# Computational notebook: an antibody Fv against a MarR family regulator

The target is a MarR family winged helix-turn-helix transcriptional regulator from Actinomycetes.

Target sequence: MTEYRALTLLSQESSKELRIAVLAQRVGLTSTSTTRLVSRLESKGHARRDVCQDDGRGVYAVIDEPGETLLREIREPFEARVQDLLSNPVKHFPHLDADLVASALTEVSALITP

Starting antibody Fv, heavy chain (H:) and light chain (L:), each numbered sequentially as shown: VH: QVQLLESGAELARPGASVKLSCKASGYTFTNSSIQWVRQRPGQGLEWIGAIYPGSGNTRYSQKFKGKATLTADTSSSTASMQLSSLASEDSAVYYCARSDGVIAYWGQGTSVTVSS VL: DIQMTQSPSSLSASLGGKVTITCKANQDIYDLLAWYQHKPGKGPRLLIYYADELESGISSRFSGSGSGRDYSFSISNLEPEDAATYYCLQDFGRPPTFGGGTKLEIK

Predicted complex (target, then binder):
Amino acid sequence: MTEYRALTLLSQESSKELRIAVLAQRVGLTSTSTTRLVSRLESKGHARRDVCQDDGRGVYAVIDEPGETLLREIREPFEARVQDLLSNPVKHFPHLDADLVASALTEVSALITP
Amino acid sequence: QVQLLESGAELARPGASVKLSCKASGYTFTNSSIQWVRQRPGQGLEWIGAIYPGSGNTRYSQKFKGKATLTADTSSSTASMQLSSLASEDSAVYYCARSDGVIAYWGQGTSVTVSS
Amino acid sequence: DIQMTQSPSSLSASLGGKVTITCKANQDIYDLLAWYQHKPGKGPRLLIYYADELESGISSRFSGSGSGRDYSFSISNLEPEDAATYYCLQDFGRPPTFGGGTKLEIK
């Protein structure tokens, strides 16, 4: 889930990249934990680390095409499940307040919608 | 068991090219990267570059751009490095290593000797 | 490139003793530092990763510490097999870079 969130944040940038420190702030992790996360994504080919061309010292996380593909493959089944839940929330959550469930599902749906 | 098996020793003349191979087993080849490192006689370790079989992307140390070319064959789980325009300073032991976020497993090294 | 200054370049120590080796980076590397043992004729062996994490199967006589730019590596209760060259590696920046190495001799 954290890997998905990191890729989503990168994919949403027009440049497809963020400085490690900025990504860390946005995913709610330390810079150390974020760099470890990016290193795992890089090993899988979903993202890479790059050096800032302007000063040569900044390190960026950059989403690659296989990472964009993974997001699409995850998003489509997830959106389908959310739509199914929204179509009959009482059936899926019979012991919860229907207004609360609908609100929660709307928030979740907003995370996957372009 | 993760294993990286490197190709055998190479003897080459100046100006030639050699291709070193690194056969990986014991893990999913496309979920990790292969790093290449060399050690010249009497020197420390130098990072050459990396290949990411999952994306096909490569990275090179600036020193080795134009010298080394990294490829990977996912059907055989084999990474390769071609060294071109060999010179005496390219004589070294060359290692491949696997990284899944940490560079942990290393091959045994391939010796390359360049002599006239 | 991130420069790693490893000290000392060589040292000699007695069986049963303890040694400490340091690496200093010229910028923060956020604990993405590993320590390797290298013996002639073999590939390097990972001992410590993420500055202080012991690799599986490695003796607890090896330890690492540090943060920011300053990192240390120690071997306690030295054994004859510890004679080797030791390297740090930073893997935060691109390219990854090694320290200059430390050759350890056991008397």
């Amino acid at each position: 889930m954290t890997e998905y969130r990191a890729l989503t944040l990168l994919s949403q940038e027009s440049s497809k990249e963020l400085r490690i420190a900025v990504l860390a702030q946005r995913v709610g992790l330390t810079s150390t934990s974020t760099t470890r996360l990016v290193s795992r994504l890089e090993s899988k080919g979903h993202a890479r680390r790059d050096v800032c061309q302007d000063d040569g010292r900044g390190v960026y996380a950059v989403i690659d095409e296989p990472g964009e593909t993974l997001l699409r493959e995850i998003r489509e089944p997830f959106e389908a499940r959310v739509q199914d839940l929204l179509s009959n929330p009482v059936k899926h959550f019979p012991h919860l307040d229907a207004d609360l469930v609908a609100s929660a599902l709307t928030e979740v749906s907003a995370l996957i919608t372009p | 068991q993760v294993q990286l098996l490197e190709s055998g020793a190479e003897l080459a003349r100046p100006g030639a090219s050699v291709k070193l191979s690194c056969k990986a087993s014991g893990y999913t080849f496309t979920n990790s990267s292969i790093q290449w490192v060399r050690q010249r006689p009497g020197q420390g370790l130098e990072w050459i570059g990396a290949i990411y079989p999952g994306s096909g992307n490569t990275r090179y140390s600036q020193k080795f751009k134009g010298k080394a070319t990294l490829t990977a064959d996912t059907s055989s789980s084999t990474a390769s490095m071609q060294l071109s325009s060999l010179a005496s300073e390219d004589s070294a032991v060359y290692y491949c290593a696997r990284s899944d976020g940490v560079i942990a497993y290393w091959g045994q090294g391939t010796s390359v000797t360049v002599s006239s | 490139d991130i420069q790693m200054t490893q000290s000392p370049s060589s040292l000699s120590a007695s069986l049963g003793g303890k040694v400490t080796i340091t690496c200093k980076a010229n910028q923060d590397i956020y604990d993405l530092l590993a320590w390797y043992q290298h013996k002639p004729g073999k590939g390097p062996r990972l001992l410590i990763y993420y500055a202080d994490e012991l690799e599986s199967g490695i003796s607890s006589r090896f330890s690492g510490s540090g943060s920011g730019r300053d990192y240390s590596f120690s071997i306690s209760n030295l054994e004859p097999e510890d004679a080797a060259t030791y390297y740090c590696l930073q893997d935060f920046g691109r390219p990854p870079t090694f320290g200059g190495g430390t050759k350890l001799e056991i008397k």

Everything reported here, structures and outcomes alike, is computed by models; nothing has been measured at the bench.

## CDR-L3 and CDR-H3

Step 1 makes two changes to the starting design, H:A104G/L:F92Y. The pair is expected to enhance affinity, a plain gain, and becomes the incumbent. In CDR-L3, L:Phe92 lies against the target's Thr35 and Val59, while its backbone hydrogen-bonds to target Arg49. L:Tyr92 keeps all of this. H:Ala104, in CDR-H3, has no steady target contact, and neither does H:Gly104. The tyrosine hydroxyl may suit the mixed surface of a threonine, a valine and an arginine, but the contacts do not show it, and the two changes are not separated.

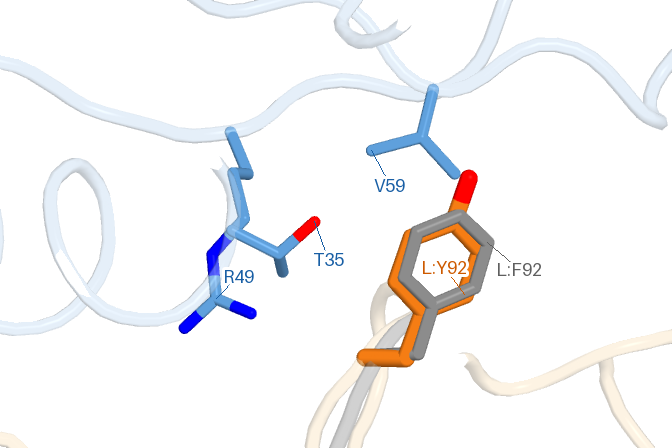
Close-up of L:F92Y with target Thr35, Arg49 and Val59; the old side chain is gray, the new one orange and the target's residues blue. The close-ups each come from a single predicted structure, whose polar contacts are dashed; some don't hold up in repeat predictions, and the text doesn't count them.

Step 2 tries H:D100H/L:R94W on the incumbent. Binding is predicted to diminish sharply, so the incumbent stays. Before the changes, L:Arg94 forms a salt bridge with target Glu42 and lies along target Arg49, despite their like charges; the backbone of H:Asp100 hydrogen-bonds to target Ser43. Afterwards the model cannot place the complex with confidence. Tryptophan has no charge to offer Glu42, which probably contributes, though H:D100H could be to blame as well.

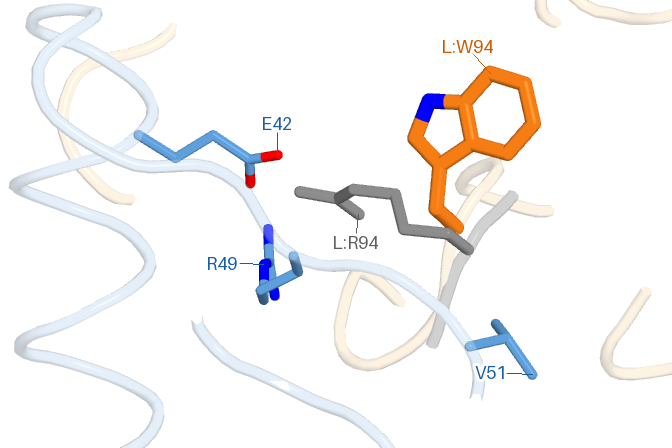
Close-up of L:R94W with target Glu42, Arg49 and Val51.

## CDR-L1 at Tyr30

Step 3 is a single change, L:Y30D. It is disfavored by the calculation, a plain loss, and is not carried forward. L:Tyr30 rests against target Ser31 and Thr32, with a backbone hydrogen bond to Thr32. L:Asp30 gains hydrogen bonds to Thr32 and Thr35 but keeps only the contact surface on Thr32. The likely reason is that new polar bonds do not repay the lost aromatic surface.

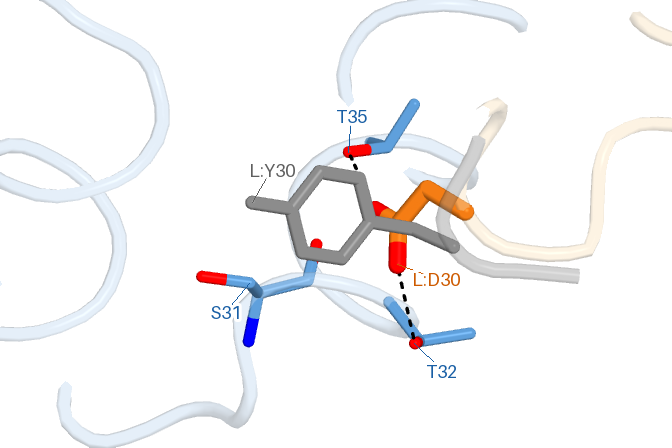
Close-up of L:Y30D with target Ser31, Thr32 and Thr35.

Step 4 puts the opposite charge at the same position, L:Y30R. Again the variant is less likely to bind, by the model, and the incumbent holds. L:Arg30 hydrogen-bonds to target Ser31, but the tyrosine's contacts with Thr32 are gone. Elsewhere, H:Tyr52 picks up target Gly45, while H:Arg59 loses its side-chain hydrogen bond to the backbone of Arg49. Since arginine is long but not aromatic, this fits the idea that the ring itself matters here.

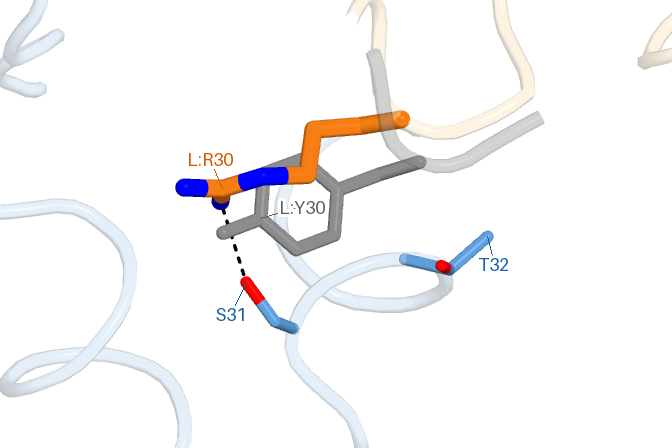
Close-up of L:Y30R with target Ser31 and Thr32.

## CDR-L3 with CDR-L2 and CDR-H1

Step 5 combines L:Y50N/L:D91E. The calculation predicts a large loss, and the incumbent remains. L:Tyr50, in CDR-L2, lies against target Arg36. L:Asp91, in CDR-L3, pairs its charge with target Arg49 and adds a backbone hydrogen bond to the same residue. With both changed, no reliable placement emerges. Asparagine is smaller and lacks the ring, while glutamate keeps the charge on a longer side chain; either change could be responsible.

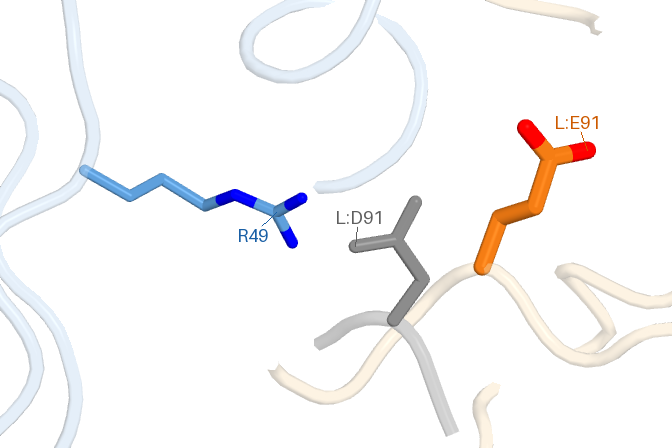
Close-up of L:D91E with target Arg49.

Step 6 tests H:S33F/L:Y92M. It too is predicted to diminish binding by a wide margin and is set aside. H:Ser33, in CDR-H1, makes only marginal contact with target Ser43, whereas L:Tyr92 lies on Thr35 and Val59. The model loses confidence in how the pair of variants would dock. Methionine is greasy but has neither ring nor hydroxyl, and phenylalanine brings bulk to a serine's place; the test cannot say which matters more.

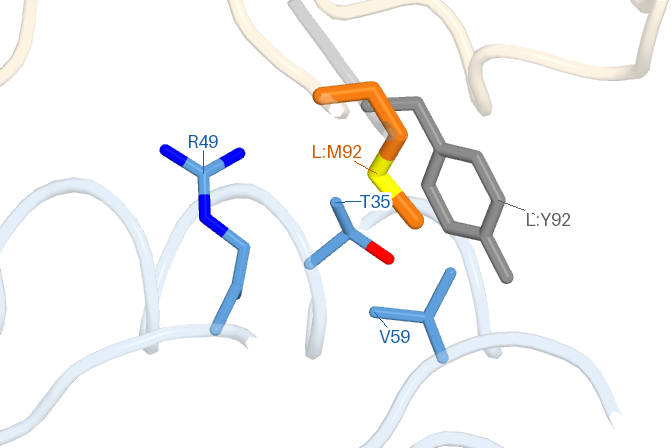
Close-up of L:Y92M with target Thr35, Arg49 and Val59.

Step 7 joins H:N31P/L:D91S. Affinity is expected to fall far below that of the incumbent, which stays in place. H:Asn31 only grazes target Ser43 and Lys44, but L:Asp91 holds the salt bridge to Arg49. Serine has no charge with which to replace it, a plausible cause of the loss, although proline's rigidity in CDR-H1 is not ruled out. The predicted complex is again too uncertain to read.

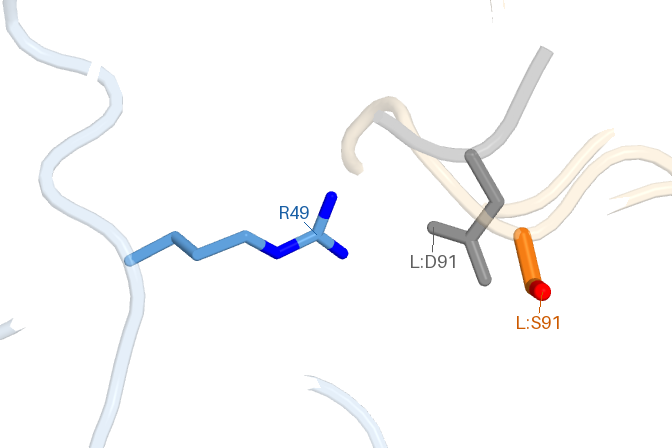
Close-up of L:D91S with target Arg49.

## CDR-H1 at Asn31

Step 8 returns to this position with H:N31D alone. Predicted affinity is essentially unchanged, so the incumbent is kept. H:Asp31 has the same slight contact with target Ser43 and Lys44 as H:Asn31. A negative charge near a lysine might be expected to help, but the contact is probably too slight for it to count.

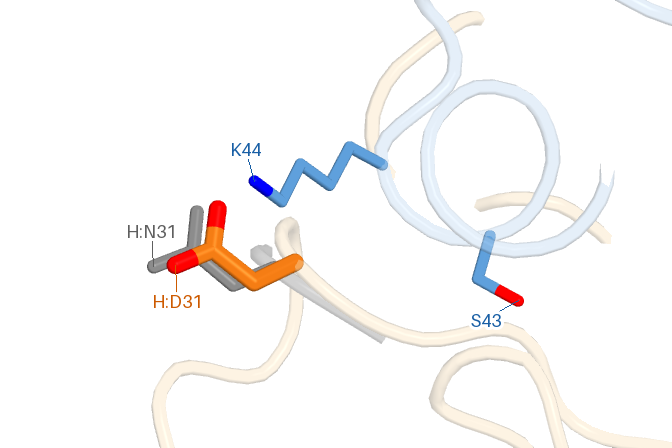
Close-up of H:N31D with target Ser43 and Lys44.

## CDR-L2 and CDR-H2

Step 9 changes only L:Y50V. The model forecasts a large loss, and the change is dropped. L:Tyr50 lies against target Arg36; with valine there, the docked arrangement is no longer predicted with confidence. Here the loss belongs to this position alone. Valine is smaller and has no aromatic face to set against the arginine, which is the likely reason.

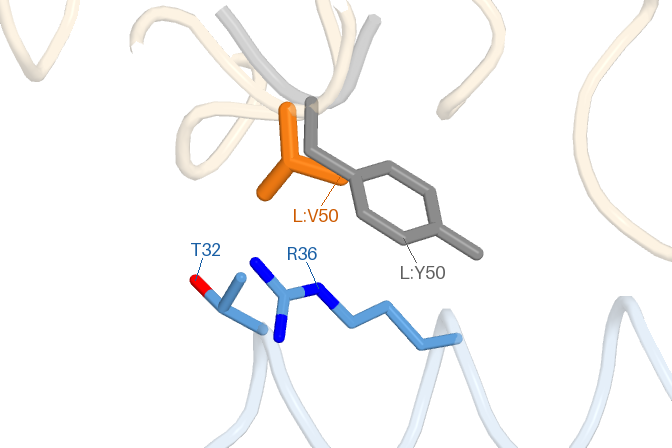
Close-up of L:Y50V with target Thr32 and Arg36.

Step 10 pairs H:Y52R/L:Y92A. It is much less likely to bind, by the model, and the incumbent stands. H:Tyr52, in CDR-H2, rests on target Glu42 and Ser43, and L:Tyr92 covers Thr35 and Val59. Neither contact can be traced in the variant, whose placement is unclear. Alanine removes nearly all of the side chain at L:92, so lost surface is a reasonable suspect, but H:Y52R may share the blame.

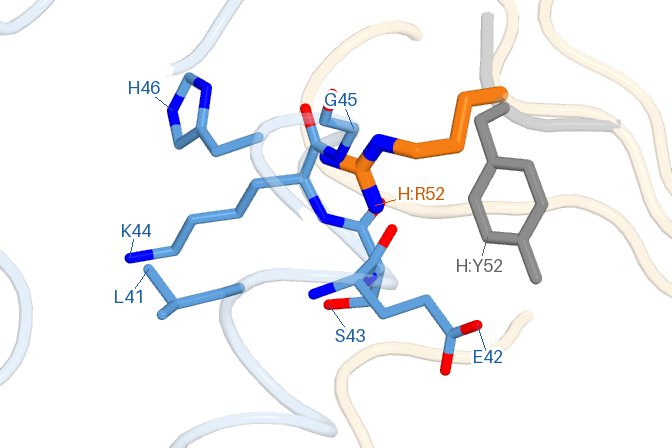
Close-up of H:Y52R, laid onto the earlier design's pose, with target Leu41, Glu42, Ser43, Lys44, Gly45 and His46.

## CDR-H1 and CDR-H2 near Lys44

Step 11 brings back H:N31D, now together with H:G54N. The pair is favored by the calculation, a plain gain, and becomes the new incumbent. H:Asp31 still makes only slight contact. H:Gly54 has no steady target contact, whereas the side chain of H:Asn54 hydrogen-bonds to the backbone of target Lys44. H:Tyr52 also reaches Gly45, and L:Gln27 gains contact with Arg57, including a side-chain hydrogen bond to its backbone. Because H:N31D alone changes almost nothing, H:G54N probably carries most of the gain.

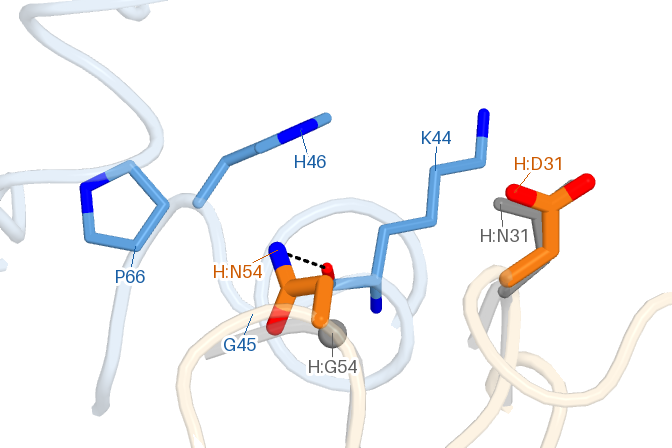
Close-up of H:G54N/H:N31D with target Lys44, Gly45, His46 and Pro66.

## CDR-L3 at Gly93

Step 12 is L:G93L on the new incumbent. A steep predicted loss follows, and the change is rejected. L:Gly93 sits at the edge of target Val59, touching it only lightly. Leucine might seem a natural partner for valine, yet the model finds no dependable placement. Probably there is too little room for a larger side chain.

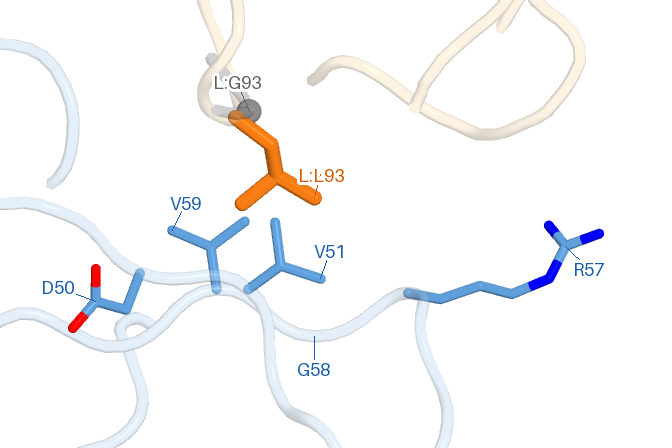
Close-up of L:G93L, laid onto the earlier design's pose, with target Asp50, Val51, Arg57, Gly58 and Val59.

## CDR-H3 at Ser99

Step 13 tries H:S99D. It is expected to reduce affinity, plainly rather than drastically, and the incumbent remains. H:Ser99 and H:Asp99 both have just a light contact with target Ser43. The one recorded shift is elsewhere: H:Arg59 now lies close to target Arg48, a like charge. That may cost something, but the contacts do not settle the matter.

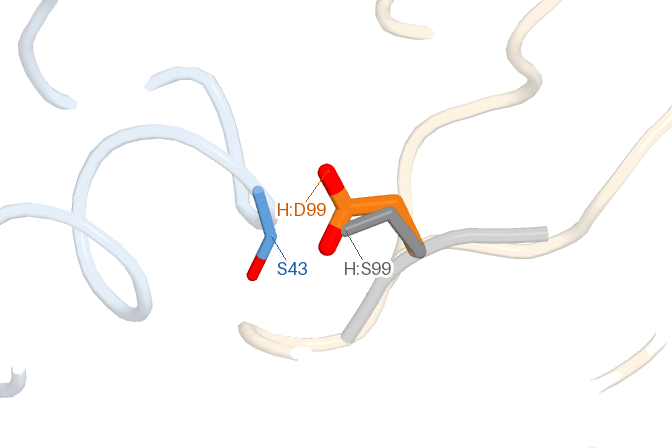
Close-up of H:S99D with target Ser43.

## CDR-L1 at Leu32 and CDR-L3 at Gly93

Step 14 makes the change L:L32M. The model predicts a plain gain, and this version becomes the incumbent. L:Leu32 lies against target Thr35, and so does L:Met32. Methionine is a longer, more flexible hydrophobic side chain, but the unchanged contact does not explain the improvement.

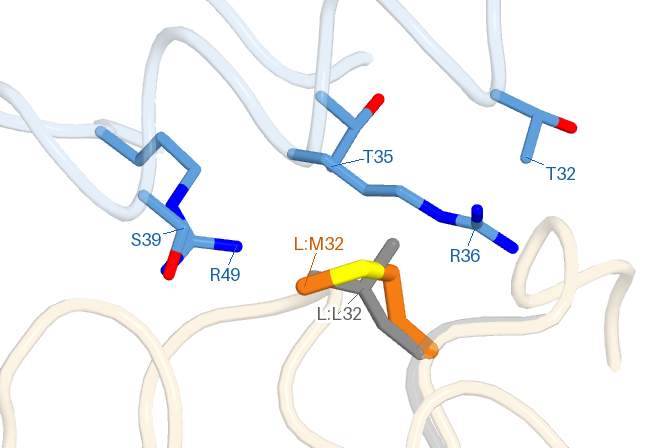
Close-up of L:L32M with target Thr32, Thr35, Arg36, Ser39 and Arg49.

Step 15 repeats L:G93L, this time beside L:Met32. Binding is again predicted to drop severely, and the incumbent is retained. L:Gly93 still has only light contact with target Val59, and with leucine the model once more gives no trustworthy complex. The new neighbor does not rescue the change, in keeping with a shortage of space.

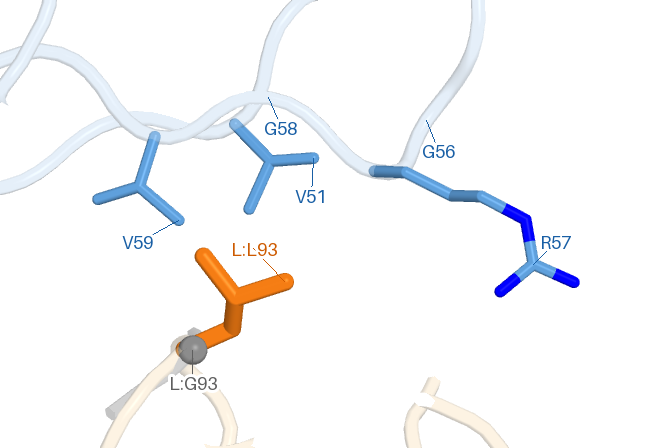
Close-up of L:G93L, laid onto the earlier design's pose, with target Val51, Gly56, Arg57, Gly58 and Val59.

## The whole interface

The best design overall is the one from step 14, carrying H:N31D/H:G54N/H:A104G and L:L32M/L:F92Y. Its predicted gain over the starting design is large, and its modelled interface is confident.

Final design, heavy and light chains: VH: QVQLLESGAELARPGASVKLSCKASGYTFTDSSIQWVRQRPGQGLEWIGAIYPNSGNTRYSQKFKGKATLTADTSSSTASMQLSSLASEDSAVYYCARSDGVIGYWGQGTSVTVSS VL: DIQMTQSPSSLSASLGGKVTITCKANQDIYDMLAWYQHKPGKGPRLLIYYADELESGISSRFSGSGSGRDYSFSISNLEPEDAATYYCLQDYGRPPTFGGGTKLEIK

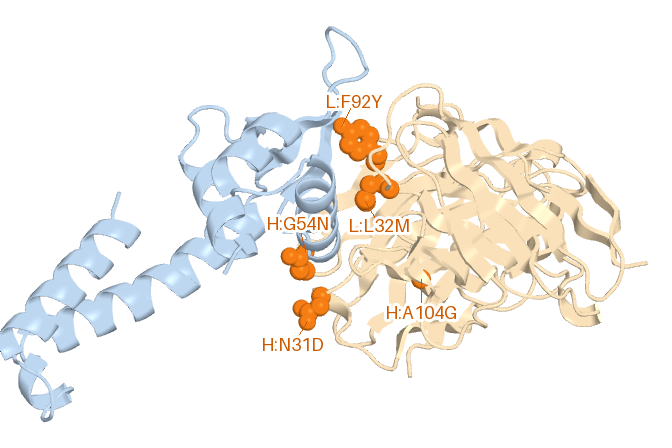
The whole final complex, with the target pale blue, the binder pale orange and the side chains that differ from the start shown as orange spheres.

## What this target wants from a binder

The predictions favor aromatic side chains at two light-chain positions: L:Tyr30 against Ser31, where both aspartate and arginine do worse, and L:Tyr50 against Arg36, where valine alone is enough for a large loss. An aromatic residue also looks right at L:92, over Thr35 and Val59, with tyrosine the better choice so far; the evidence is softer, since every change there came with another.

Charge should answer charge. L:Asp91 pairs with Arg49, L:Arg94 with Glu42, and H:Arg59 with Glu42 and Asp50. Keeping the first two is prudent, though their replacements were never tested alone, and H:Arg59 was never changed.

Near Lys44, a small polar side chain at H:54 that can hydrogen-bond to the target's backbone is favored, while H:31 tolerates aspartate without clear benefit. Methionine is preferred to leucine at L:32, for reasons the contacts leave open. The predictions advise against leucine at L:Gly93 and aspartate at H:Ser99. They also urge caution with H:Tyr52, H:Ser33 and H:Asp100, whose changes failed only in company.